Student: The target is an rRNA methyltransferase SpoU-like protein from Psychroflexus: MPDRQLTHSETNFNAKERGCSEINVLLERLDSPANLGSVFRNSEAFGIVNIWIHEANRSYLKSNRLKRTSRSAEFNLNIHFYEDEASILDTFEGTTIGIEITKNSENLSSFKKGLKSKILLVLGNEKLGINSETLNRLDRSYHIKMFGTNSSLNVAQTLGIALYEIRREQI

The starting design is a 68-residue minibinder: GIEALQAEHDALTARHAELERQIEQTEAENPGGTPEAEARLWALIAQVMAVEDRRFEVLKQILDLQRQ

Where do they meet?

Tutor: Mostly along the binder's helix 2, which runs from target arginines R65, R68 and R41 to a largely hydrophobic patch around M146, I161 and Y164. Every structure and outcome here is computed, with no binding measured.

Student: What do the binder mutations I23M and L59F do?

Tutor: That mutant is a far poorer predicted binder. In helix 1, I23 lay against target R65, while L59 in helix 2 nestled among target M146, L153, Q157 and I161. Phenylalanine may crowd that space, but no reliable complex emerges, and neither mutation can be blamed alone.

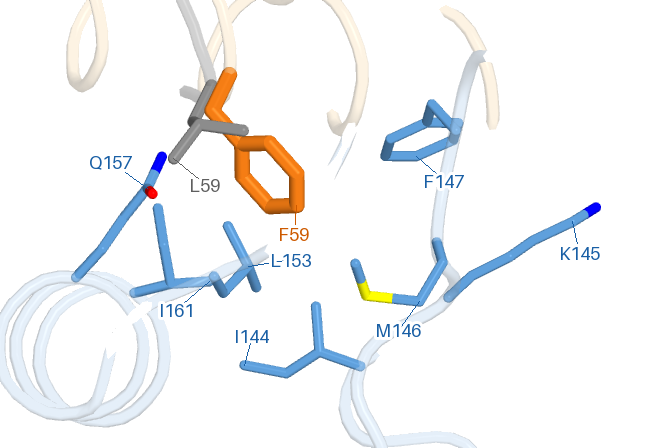
L59F near target M146, L153 and I161, with the old side chain gray, the new orange and target residues blue. Only one of the repeated predictions is pictured each time, with dashes for its possible hydrogen bonds; the text counts only contacts that most of the models share.

Student: And E52Q, R55I and D64N in helix 2?

Tutor: Predicted binding is about the same, so the starting design stays. Q52 trades a salt bridge with target R41 for a hydrogen bond, I55 still touches target Q157, and N64 still bonds to target Y164. Amides seem able to stand in for these acids.

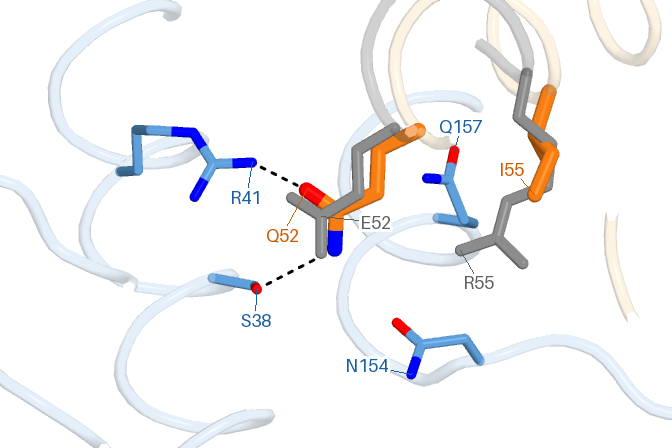
E52Q and R55I with target S38, R41 and Q157.

Student: How does W42Y fare?

Tutor: It is a poorer predicted binder. Either ring rests on target R68, though binder I62 loses touch with target M146. The smaller ring may offer the arginine less surface in this setting.

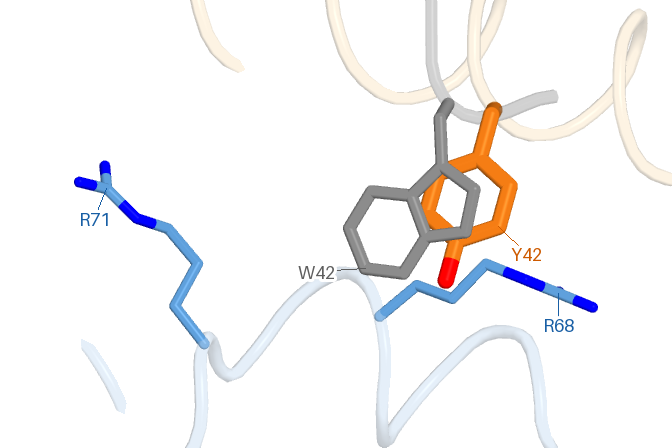
W42Y beside target R68 and R71.

Student: What about I45T, a turn further along?

Tutor: The prediction hardly moves. Threonine keeps isoleucine's contact with target R68 and adds T69, but binder E20 and I23 let go of target R65, perhaps offsetting the gain.

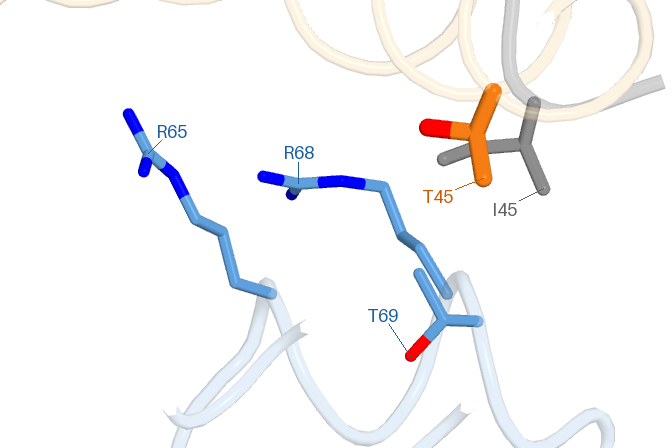
I45T with target R65, R68 and T69.

Student: And D64E, near the end of helix 2?

Tutor: This is a better predicted binder and becomes the best design so far. Glutamate keeps the hydrogen bond to target Y164, and its extra carbon probably supplies the reach for a new salt bridge with target R168.

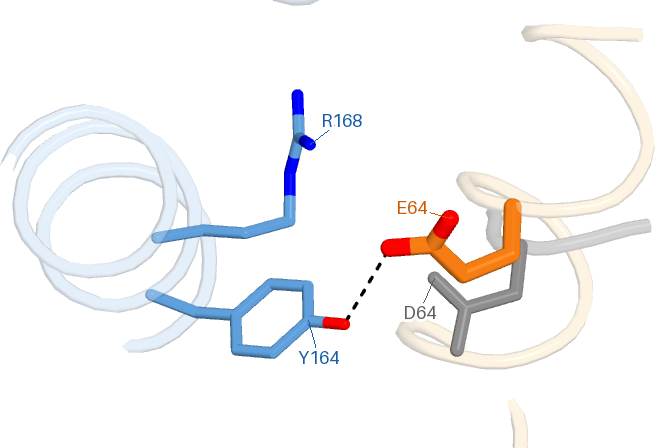
D64E beside target Y164 and R168.

Student: Suppose we add I2M, K60M and Q66A?

Tutor: You get a far poorer predicted binder, with no dependable placement. Previously I2 touched target F147, K60 lay on target Y164, and Q66 hydrogen-bonded to the target backbone at K145 and F147. Which change matters is unresolved.

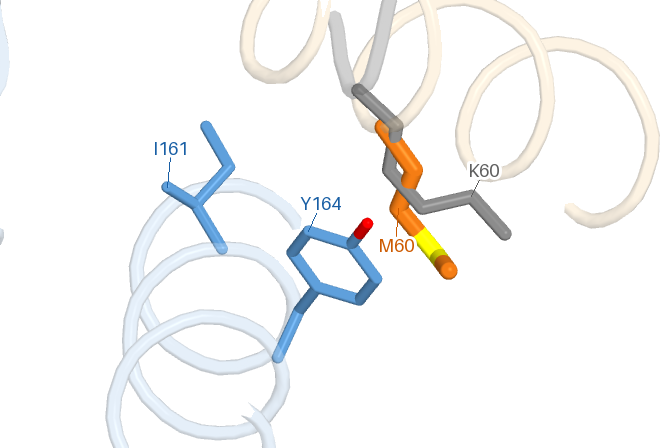
K60M near target I161 and Y164.

Student: What about R67K, in the loop after helix 2?

Tutor: Lysine makes it a poorer predicted binder. The salt bridge to target E165 survives and a contact with S109 appears, but packing against target R168 goes while the like charges remain close. Arginine's flat end may tolerate that neighbor better.

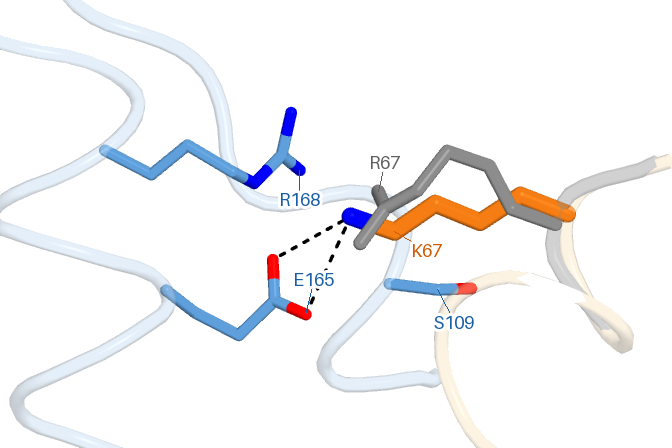
R67K with target S109, E165 and R168.

Student: And L63Q?

Tutor: Predicted binding is far poorer, and the mutant cannot be placed with confidence. Leucine sat against target I161, Y164 and E165, so glutamine probably brings a polar amide where nonpolar surface is needed.

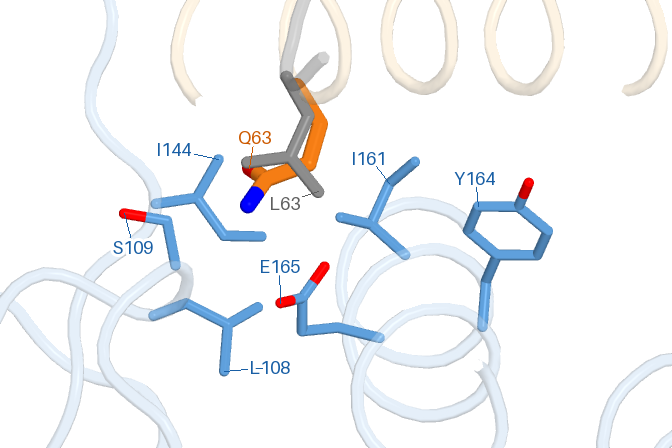
L63Q among target I161, Y164 and E165.

Student: What does E52Y do in the middle of helix 2?

Tutor: It gives a poorer predicted binder. Tyrosine finds target N42, A156 and Q157 but abandons the hydrogen bond to S38 and the salt bridge to R41. Glutamine kept both partners, which suggests they matter more than the new ones.

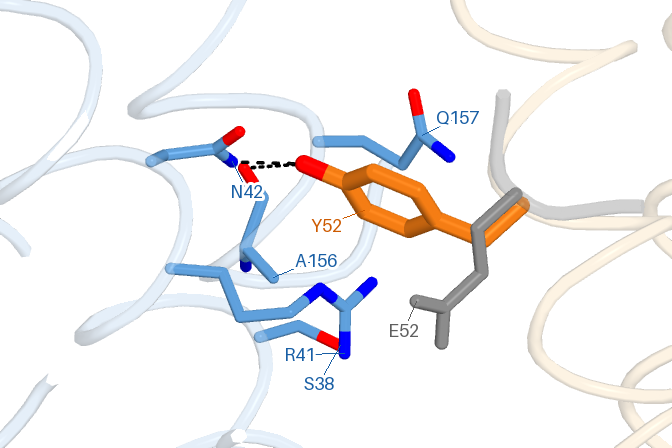
E52Y with target S38, R41, N42 and A156.

Student: And Q66N?

Tutor: That is a comparable predicted binder, and it is not kept. The shorter amide loses the hydrogen bonds to the backbone of target K145 and F147, so those appear dispensable.

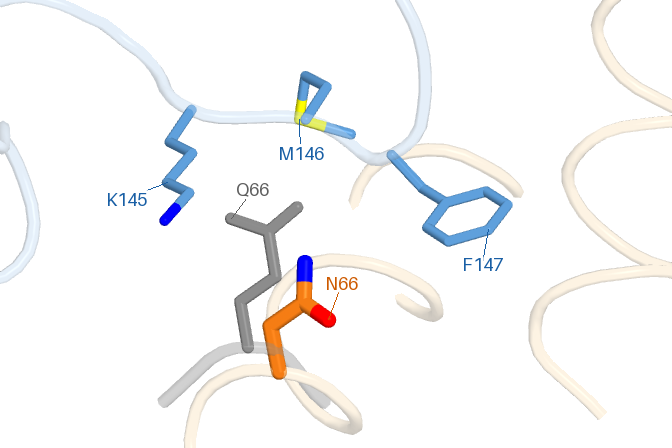
Q66N beside target K145, M146 and F147.

Student: How about K60L with E64W?

Tutor: The pair yields a far poorer predicted binder. L60 still lies on target Y164 and adds I161, but W64 exchanges its bonds with target Y164 and R168 for contact with target M1. That loss is a plausible cause, though the mutations are not separated.

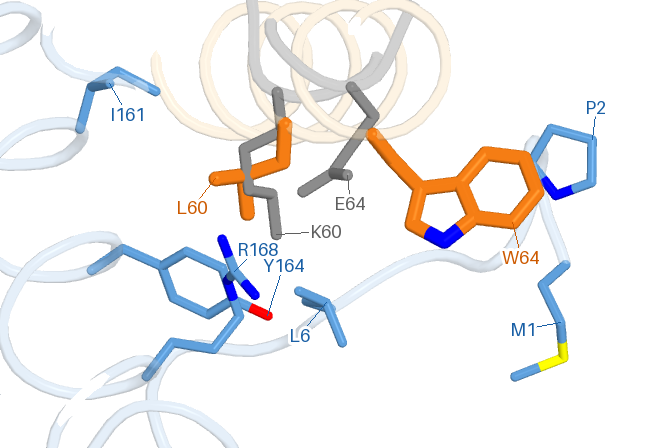
K60L and E64W with target M1, I161, Y164 and R168.

Student: What happens with I2F, E3K and R67W?

Tutor: This mutant is also a far poorer predicted binder. F2 stays on target F147, and position 3 has no stable partner either way. W67 touches target E165 but cannot form arginine's salt bridge, which may be part of the cost.

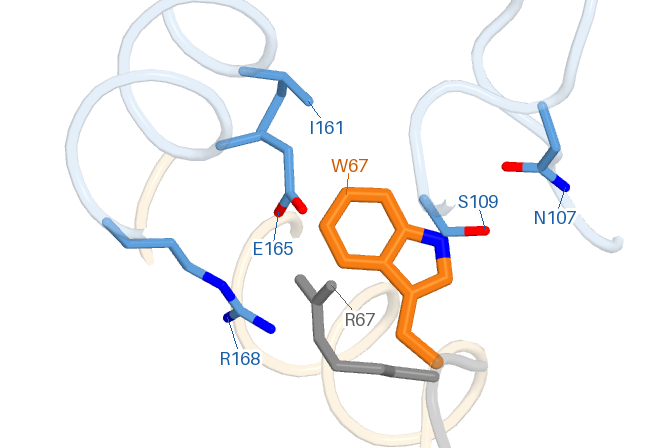
R67W near target S109, E165 and R168.

Student: And W42Y together with L63Y?

Tutor: Together they make a better predicted binder, and both carry forward. Y63 keeps leucine's partners, extends to target I144 and M146, and hydrogen-bonds to target E165. Y42 loses its hold on target R68 and was unfavorable alone, so Y63 is the likelier source of the gain.

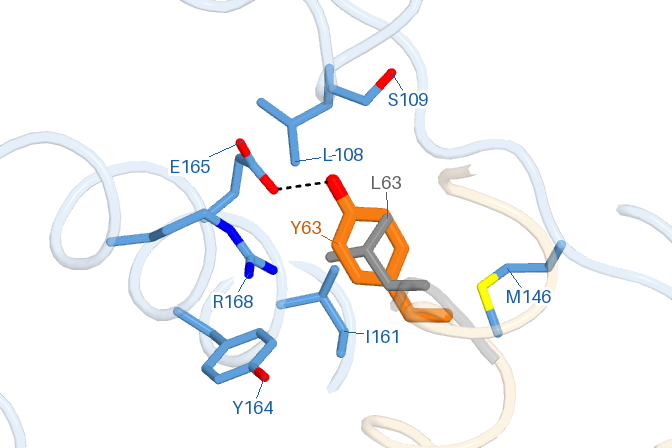
L63Y among target M146, I161, Y164 and E165.

Student: What about D53E and I62L?

Tutor: Predicted binding is essentially unchanged. Position 53 loses its salt bridge to target R41, and L62 only grazes target M146 and F147, where isoleucine packed. Neither interaction looks essential.

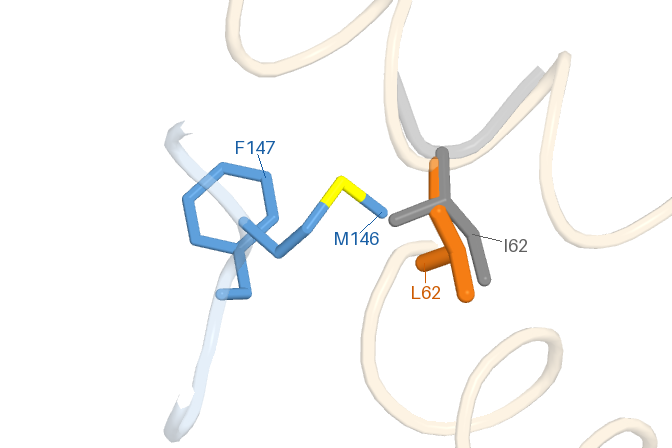
I62L beside target M146 and F147.

Student: And I62L by itself?

Tutor: Again it is a similar predicted binder, so the best design so far stands. Leucine merely brushes target F147, supporting the idea that close packing here contributes little.

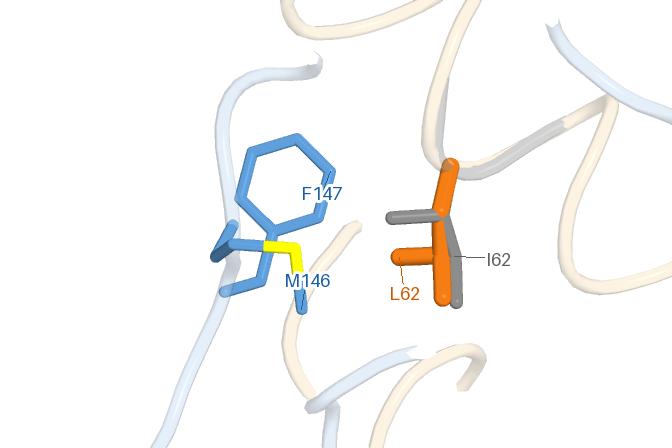
I62L with target M146 and F147.

Student: What if I45T, R55S and I62L are combined?

Tutor: The result is a better predicted binder, and all three are kept. T45 stays on target R68, while S55, like the arginine before it, only skims target Q157, and L62 grazes target F147. Binder Y42 gains target R71, and binder H9 loses its bond to Q157. These contacts don't clearly explain the gain, and no mutant isolates R55S.

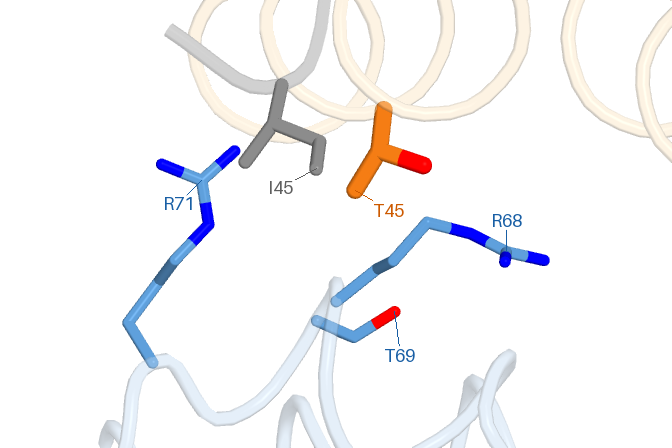
I45T near target R68, T69 and R71.

Student: What does reverting with Y63L do?

Tutor: It leaves a poorer predicted binder. Leucine touches target S109, Y164 and E165 but loses L108, I144, I161 and the hydrogen bond to E165. This isolates tyrosine's benefit, probably owed to its longer reach and hydroxyl.

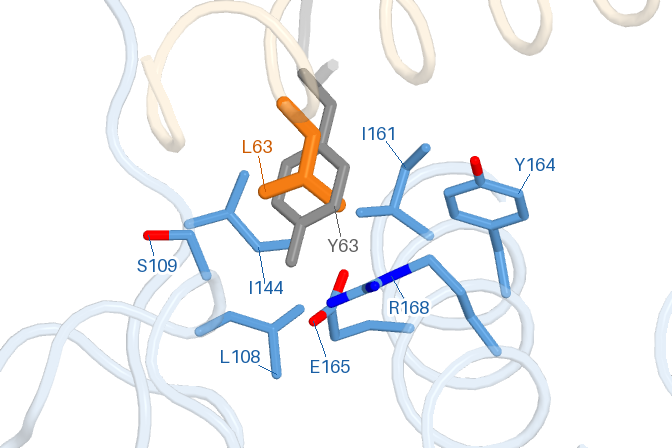
Y63L among target L108, I144, I161 and E165.

Student: And F56E?

Tutor: That is a far poorer predicted binder, with no trustworthy bound arrangement. The ring sat against target F46, G160 and I161, a nonpolar surface where burying a charge is likely costly.

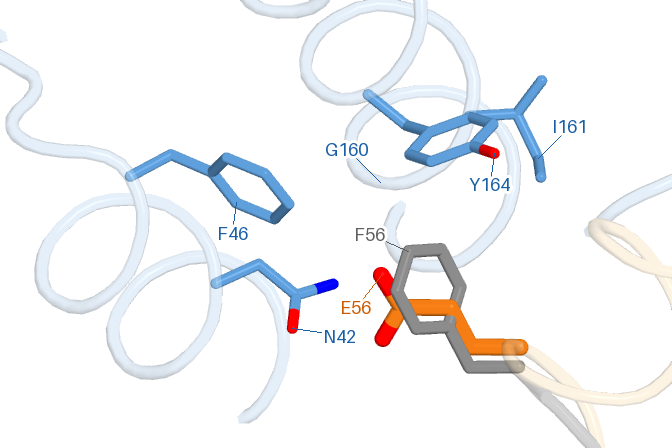
F56E, laid onto the earlier design's pose, near target F46, G160 and I161.

Student: How about E52P with L62V?

Tutor: Predicted binding is far poorer. V62 packs against target M146 and F147, but P52 forfeits the bonds to target S38 and R41. Proline may also distort helix 2, making it the likelier culprit.

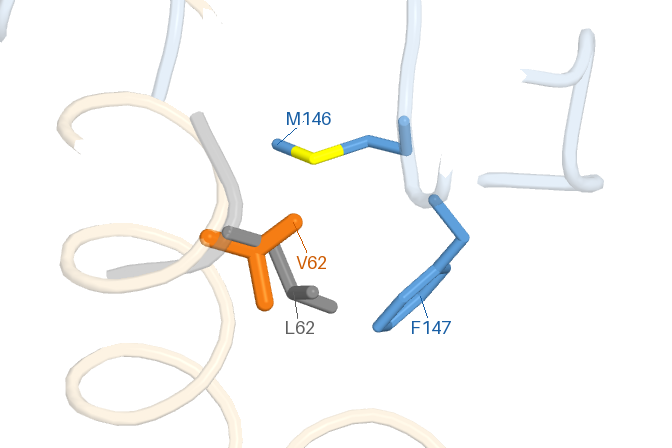
L62V beside target M146 and F147.

Student: Which design is best overall?

Tutor: The one carrying W42Y, I45T, R55S, I62L, L63Y and D64E, a far better predicted binder than the start, with a confidently modelled interface: GIEALQAEHDALTARHAELERQIEQTEAENPGGTPEAEARLYALTAQVMAVEDRSFEVLKQLYELQRQ

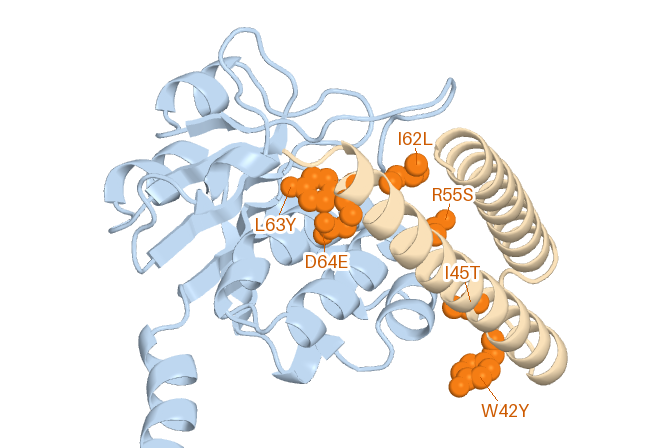
The whole final complex, with the target pale blue, the binder pale orange and side chains that differ from the start as orange spheres.

Student: So what does this target want from a binder?

Tutor: The predictions favor a hydrophobic stripe on helix 2, with F56, L59 and Y63 around target I161 and the tyrosine also bonding to target E165. Around it they favor matched polar partners: glutamate, or perhaps glutamine, at 52 for target S38 and R41, glutamate at 64 for target Y164 and R168, and arginine at 67 for target E165. Binder positions 45, 53, 55, 62 and 66 look more forgiving. Avoid glutamate at 56 or glutamine at 63, where nonpolar bulk seems needed, and be wary of aromatics or proline in place of the polar residues at 52, 64 and 67.